# Antibody variants against an archaeal 16S rRNA aminocarboxypropyltransferase

Target, an archaeal 16S rRNA aminocarboxypropyltransferase: MKLYAYRVGEDDPKKCTSMVLKRHGLLLILRRMSEIPKRSLVLNPESVTLLMPSDRVFAERYGLTVIDSSWKRSNRIFHVIKRGLHRKLPPLVAVNPINYGRIGFLSSAEALAAALYILGYPSEAEELLSKFKWGPNFLKVNRNALEEYRSSF

Starting antibody Fv: VH: QVQLVQSGAEVKKPGSSVKVSCKASGYVVISGALSWVRQAPGQGLEYLGYIMTSTGMTNYNEKFKGRVTITADKSTSTAYMELSSLRSEDTAVYYCARKFREEGSTSKILVWGQGTMVTVSS VL: DVVMTQSPLSLPVTLGQPASISCRSSQSLVRPDGENALNWFQQRPGQSPRRLIYKASNRDSGVPDRFSGSGSGTDFTLKISRVEAEDVGVYYCMQSLEVLRTFGQGTKLEIK

Co-folded model of the target and the binder:
Amino acid sequence: MKLYAYRVGEDDPKKCTSMVLKRHGLLLILRRMSEIPKRSLVLNPESVTLLMPSDRVFAERYGLTVIDSSWKRSNRIFHVIKRGLHRKLPPLVAVNPINYGRIGFLSSAEALAAALYILGYPSEAEELLSKFKWGPNFLKVNRNALEEYRSSF
Amino acid sequence: QVQLVQSGAEVKKPGSSVKVSCKASGYVVISGALSWVRQAPGQGLEYLGYIMTSTGMTNYNEKFKGRVTITADKSTSTAYMELSSLRSEDTAVYYCARKFREEGSTSKILVWGQGTMVTVSS
Amino acid sequence: DVVMTQSPLSLPVTLGQPASISCRSSQSLVRPDGENALNWFQQRPGQSPRRLIYKASNRDSGVPDRFSGSGSGTDFTLKISRVEAEDVGVYYCMQSLEVLRTFGQGTKLEIK
């Protein structure tokens, strides 16, 4: 499955989880909105459409995209991005050091891992999270929520 | 054996509220959202909404928006449906339903509560 | 809202004969993965509903093989190959495409 991150803004690339994943060869960085594949799944917290396990066929064929922007700009960027099939994740607990314990403030790595898990790729989610010392804790904290969600649809 | 046991029948006046409980018992691996469904006398089934008890995420039928609240207490394995501003047309049997998985199995079973009769009359 | 329409609404059947119930949805129930989000429920007199069929054609655990579901898109059928006395009750289709489910009106199966 192809993973993409559309990077927006001036985040420190050394601290960005999408850049860590890029360095490990696990995703591609997109610099322009037009580079987002037209039918890829785009993780968007403002979407009214929930990510469903059945959406895996879109991710397998067209890829999975996260929007990697600074927290202060997130709401505005999600209103201007029209490309792709937008999906919202369930409320999950962040374990990254910046937003530890906060619901819905996932890093790009956590968002991608949650989506992979829901779509039926738990091993790929584990591998992705393994690139961060804090990463494996994400699934430990959220496993029950992810399992309940995946089984509901 | 997994069961969903609901609270007993209630008689309510118009304008009041009712809170129906649904308690899971038996050995349980939760495998889906808990739903509420009602059935007026002689009528079909009508979906009210659901809760995912691990996250508290809810969704409600627009017909009942503002009047229905679904909650859960994980410490007692009990979910609740509260319907406010009751009308005579809210007279119905109220059911809870949820999928469960037996430990060590991939098979899921859909379990229904026994139903709770709510009668709204003057 | 997805409107579910059943026919017939009343179905008198002779014991041992086949029965067939139709369900039509106002929009396609095909999920992106090709699965149909259509379920069939049985409600015997005085009892809670019981799921018979999920994903249009899969029998739920403990459901006799005389029950079968078929169809795709907007048109679905529940068949009972040989009606038994215990099959008396009301049958409902339900869409699970949207998170907020909707049911058909019900089909009352009676023995002649």

The site centred on the target's C-terminal helix and final residue, from A145 to F153. The starting heavy chain lay along this stretch and reached the loop residue P91, while the light chain touched F153 and a second helical patch at S54 and F58.

Antibody residues carry the prefix H: or L: and are numbered sequentially along each chain; target residues have no prefix. All structures and binding effects here were inferred by computation, not measured.

## H:T53Y

H:T53, in CDR-H2, made a backbone hydrogen bond to E148. With tyrosine there, predicted affinity decreased sharply, and the antibody could not be placed reliably. A backbone bond does not require threonine, so the likelier problem was a ring too bulky for the loop to stay against the helix.

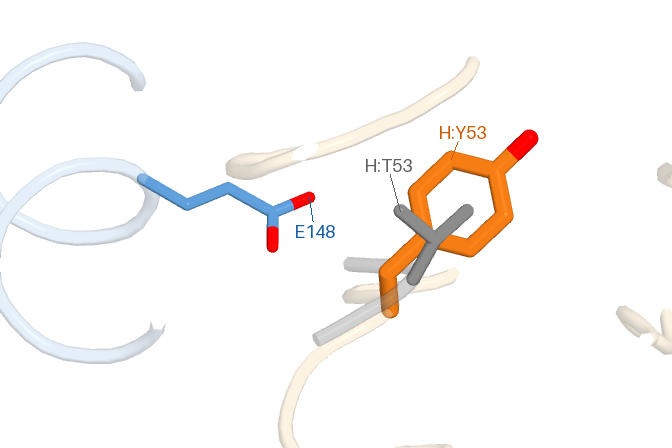
H:T53Y laid onto the earlier pose near E148, with the old side chain gray, the new one orange and the target blue. These views use one predicted model apiece and draw its polar contacts as dashes; the text goes by what most predictions agree on, which may be fewer bonds.

## H:M57D

Further along CDR-H2, H:M57 rested against P91 and Y149. Aspartate caused a large decrease in predicted affinity and left no trustworthy model of the complex. A short, charged side chain was probably a poor replacement for methionine against those two rings.

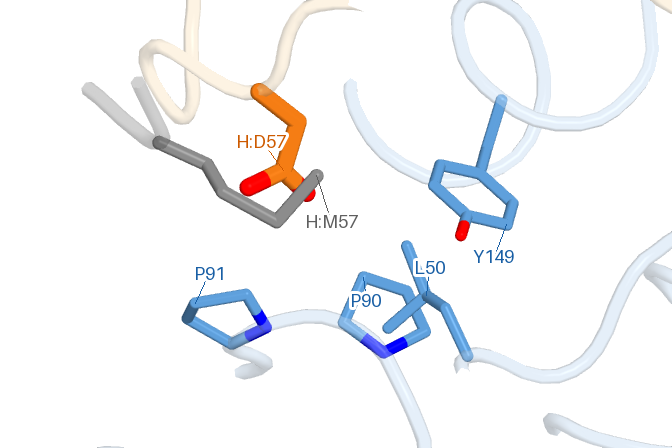
H:M57D with target L50, P90, P91 and Y149.

## H:K108H

H:K108, in CDR-H3, hydrogen-bonded to S151. Histidine increased predicted affinity, and this variant became the working design. The imidazole kept the hydrogen bond and also packed against S151. Elsewhere, H:R101 gained a salt bridge with E147, H:T55 reached P91 and H:M57 reached L50. A compact ring may have seated the heavy chain better than flexible lysine did.

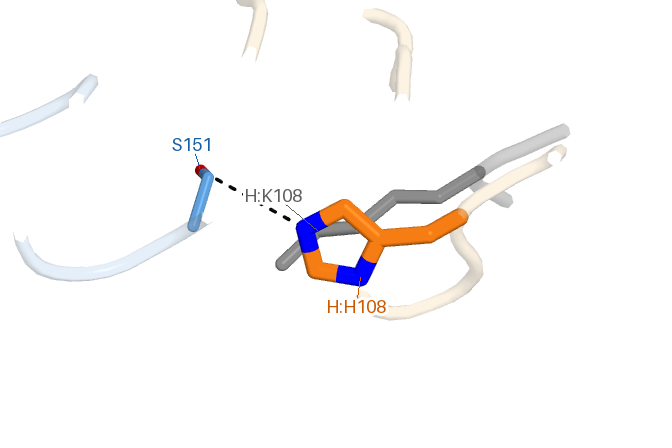
H:K108H beside target S151.

## H:I30V

In CDR-H1, H:I30 only grazed E147 and S151. Shortening it to valine left predicted affinity about the same, and isoleucine was retained. Valine did pack against E147, but a small nonpolar contact with a glutamate apparently added little.

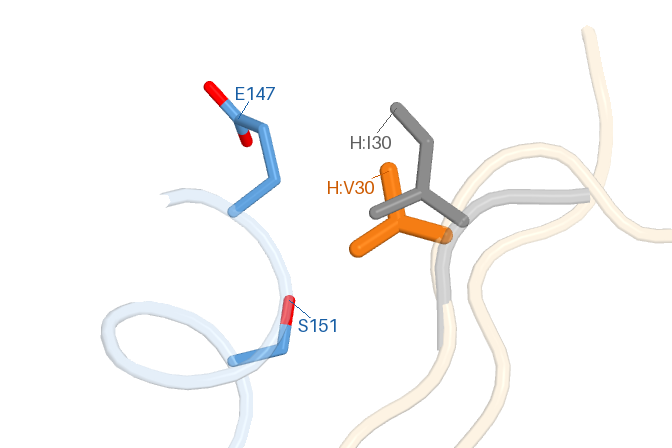
H:I30V with target E147 and S151.

## H:M52W/L:D33E

H:M52, in CDR-H2, lay against Y149 and F153, and L:D33, in CDR-L1, against S54. Predicted affinity decreased greatly for the pair, and no dependable pose emerged. Tryptophan may have been too large and rigid for methionine's place, but neither substitution was tried alone, so the longer glutamate could also have contributed.

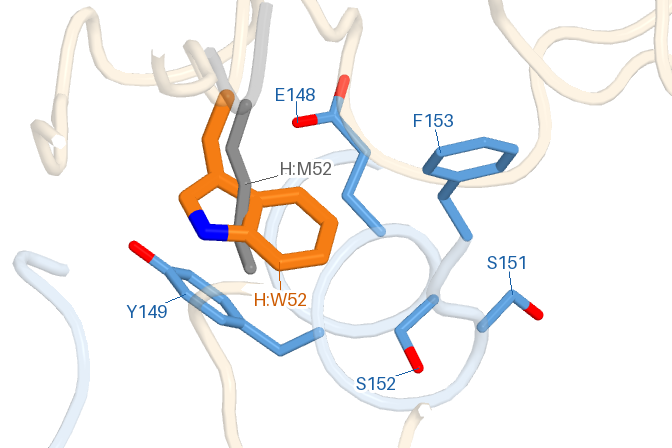
H:M52W with target E148, Y149, S151, S152 and F153.

## H:G32H/H:T53R

H:G32, in CDR-H1, sat just within reach of E148, S151 and S152, while H:T53 now bonded to E148 through its side chain as well as the backbone. Together, the substitutions decreased predicted affinity.

Histidine hydrogen-bonded to S151 and neighbouring H:S31 engaged E148, but arginine kept only the backbone bond. The salt bridges from H:R98 to E148 and H:R101 to E147 disappeared, as did the H:H108 hydrogen bond to S151. The new contacts seemed to displace better ones, though the cost could not be assigned to either substitution.

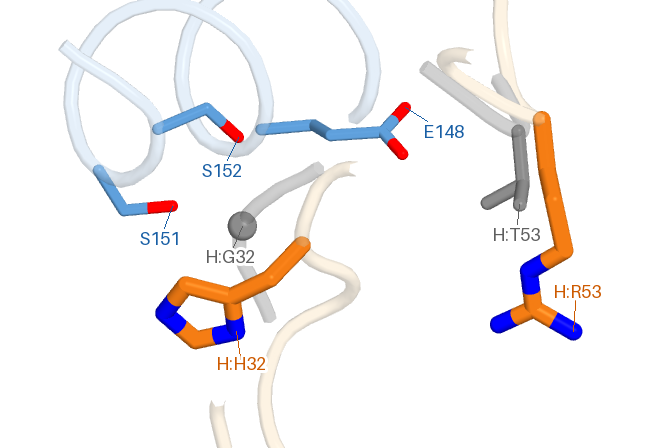
H:G32H/H:T53R with target E148, S151 and S152.

## L:P32R

L:P32, in CDR-L1, packed against S54 and F58. Predicted affinity decreased with arginine, which still touched S54 but exchanged F58 for V57. Proline's fit against the aromatic ring, or its restraint of the loop backbone, may have been what was missed.

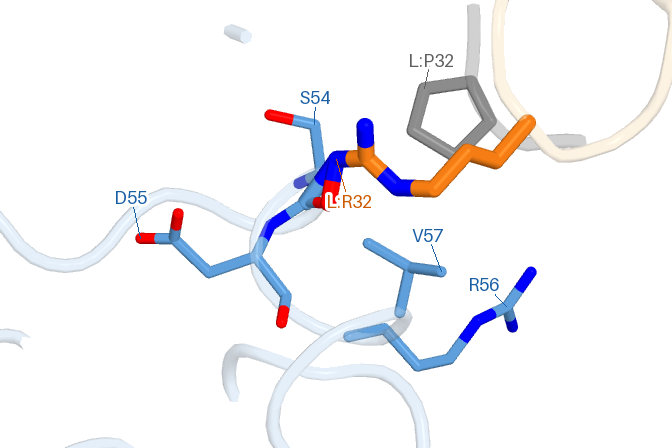
L:P32R near target S54, D55, R56 and V57, with the old binder laid onto the new pose.

## H:R98G

At the base of CDR-H3, H:R98 formed a salt bridge with E148. Removing the side chain produced a steep decrease in predicted affinity, and the binding geometry became uncertain. Losing the glutamate's charge partner was the simplest explanation, although glycine could also have loosened the loop.

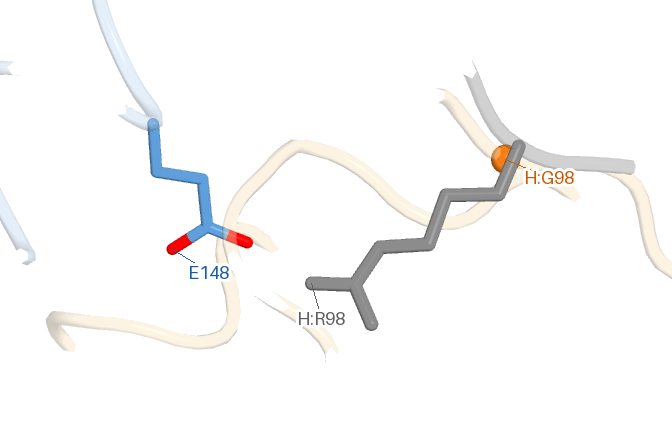
H:R98G laid onto the earlier pose, with target E148.

## L:P32K

The working design still had L:P32 against S54 and F58. Lysine in its place decreased predicted affinity. It touched the same residues and added a salt bridge with D55, but also approached the positively charged R87. Repulsion may have offset the bridge; since arginine also lost ground, the shared cause was more plausibly the loss of proline's compact, rigid ring.

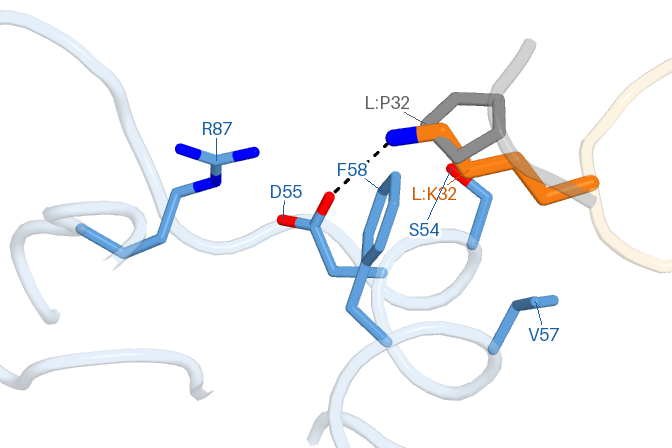
L:P32K with target S54, D55, V57, F58 and R87.

## H:G32N

This variant changed only H:G32, the glycine that skirted E148, S151 and S152. The decrease in predicted affinity was large. Asparagine packed against S151 and S152, and H:S31 and H:K99 gained hydrogen bonds to S151, but H:H108 lost its hold on that serine and H:R101 its bridge to E147.

Similar losses had accompanied histidine here, suggesting that a side chain at this position disturbed CDR-H3. Size alone did not explain the severity, since the histidine-containing pair suffered less.

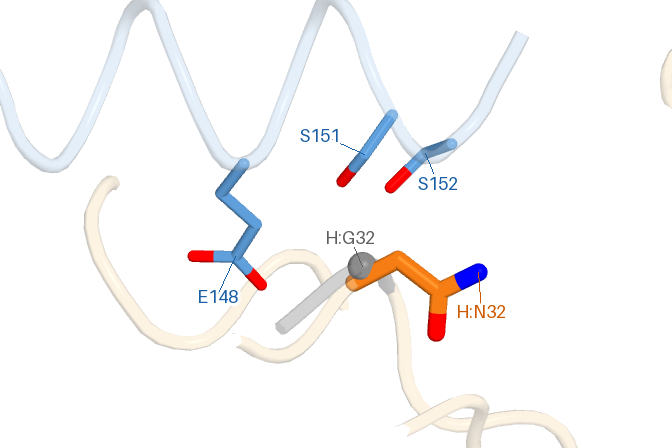
H:G32N with target E148, S151 and S152.

## H:I51L/H:K99V

H:I51, in CDR-H2, had only marginal contact with E148, as did H:K99, in CDR-H3, with S151 and S152. Changing both decreased predicted affinity. The new side chains were similarly peripheral, so the contacts did not explain the result or show which substitution mattered.

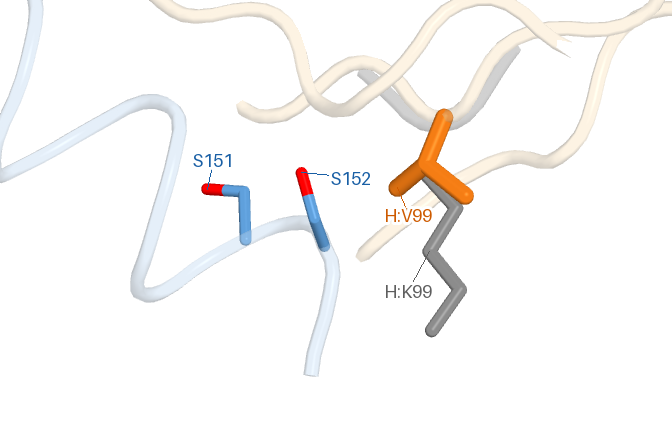
H:K99V with target S151 and S152.

## L:V99P

L:V99, in CDR-L3, leaned on F153. Proline brought an increase in predicted affinity and joined H:K108H in the working design. It kept F153 and also reached the target's M52, probably making fuller use of this hydrophobic patch.

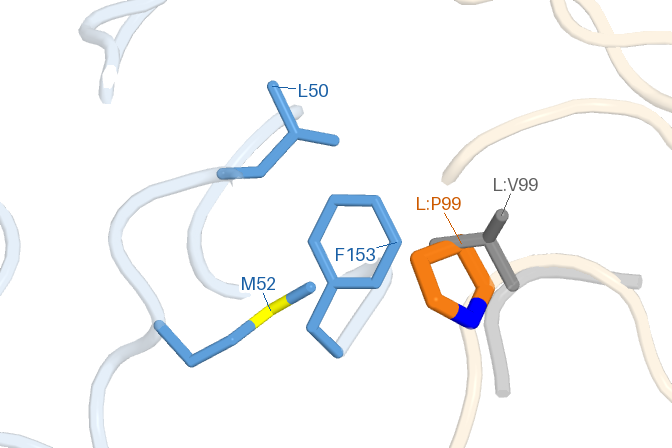
L:V99P with target L50, M52 and F153.

## H:V28N

H:V28, in CDR-H1, had no persistent contact with the target. Predicted affinity was essentially unchanged by asparagine, and the working design stayed as it was. The new side chain found no partner either, consistent with a position outside the interface.

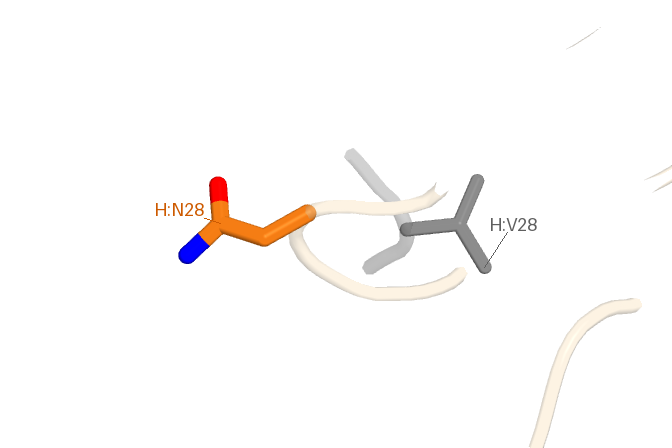
H:V28N, with no target residue near enough to be drawn.

## H:V28N/L:P99M

Here the same substitution at the noncontacting H:V28 was combined with methionine in place of L:P99, which touched the target's M52 and F153. Predicted affinity increased, and both were carried forward.

Methionine packed against S152 and F153, giving up M52, while H:Y50 lost its contact with F153. Because H:V28N alone had been neutral and still made no lasting contact, methionine was the likely source of the gain. Its flexible, nonpolar chain may have fitted the target's C-terminus better than valine or proline.

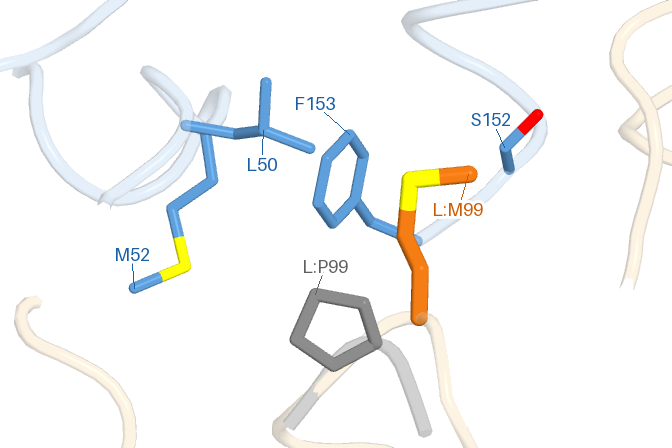
L:P99M with target L50, M52, S152 and F153.

## H:T55W

H:T55, in CDR-H2, sat against P91 and A145. Tryptophan decreased predicted affinity substantially. It extended the packing to P90 and Y149 and hydrogen-bonded to the P91 backbone, but H:M52 came away from E148, H:M57 left Y149, and H:H108 lost its hydrogen bond to S151. The indole probably acted as a wedge, making its own contacts at the expense of the wider interface.

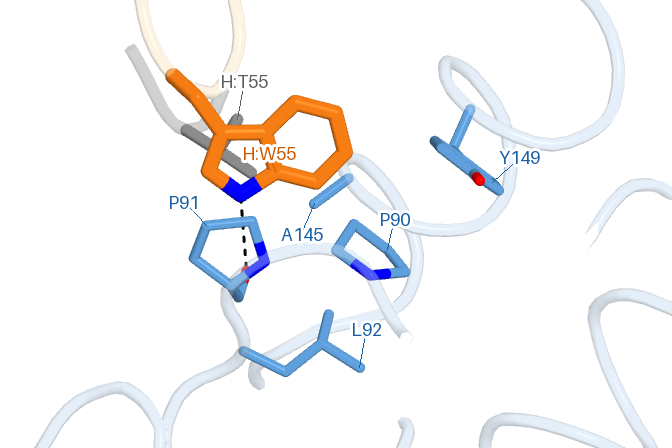
H:T55W with target P90, P91, L92, A145 and Y149.

## H:V28N/H:K108H/L:V99M and what the target favored

The best design in the series: VH: QVQLVQSGAEVKKPGSSVKVSCKASGYNVISGALSWVRQAPGQGLEYLGYIMTSTGMTNYNEKFKGRVTITADKSTSTAYMELSSLRSEDTAVYYCARKFREEGSTSHILVWGQGTMVTVSS VL: DVVMTQSPLSLPVTLGQPASISCRSSQSLVRPDGENALNWFQQRPGQSPRRLIYKASNRDSGVPDRFSGSGSGTDFTLKISRVEAEDVGVYYCMQSLEMLRTFGQGTKLEIK

It differed from the start by H:V28N/H:K108H/L:V99M, with a large increase in predicted affinity and a confidently modelled interface.

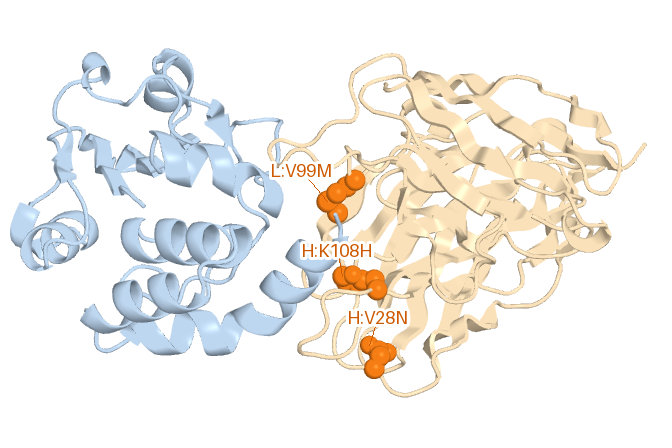
The whole final complex, with the target pale blue, the binder pale orange and the side chains of H:V28N/H:K108H/L:V99M as orange spheres.

The predictions favored a polar grip on the C-terminal helix. E148 was held by the positive charge of H:R98 and the small hydroxyl residues H:T53 and H:S54, while H:R101 paired with E147. At S151, H:H108 offered packing as well as a hydrogen bond and was preferred to lysine.

Around that grip, they favored well-fitted nonpolar side chains: H:M52 and H:M57 around Y149, L:M99 against F153, and L:P32 against F58. H:28 and H:30 tolerated the substitutions tried.

They argued against large rings at H:53 and H:55, a side chain at H:G32, an acid at H:57, a long basic residue at L:32, and removal of the H:R98 side chain. Added contacts tended to raise predicted affinity only when the polar network around E147, E148 and S151 survived.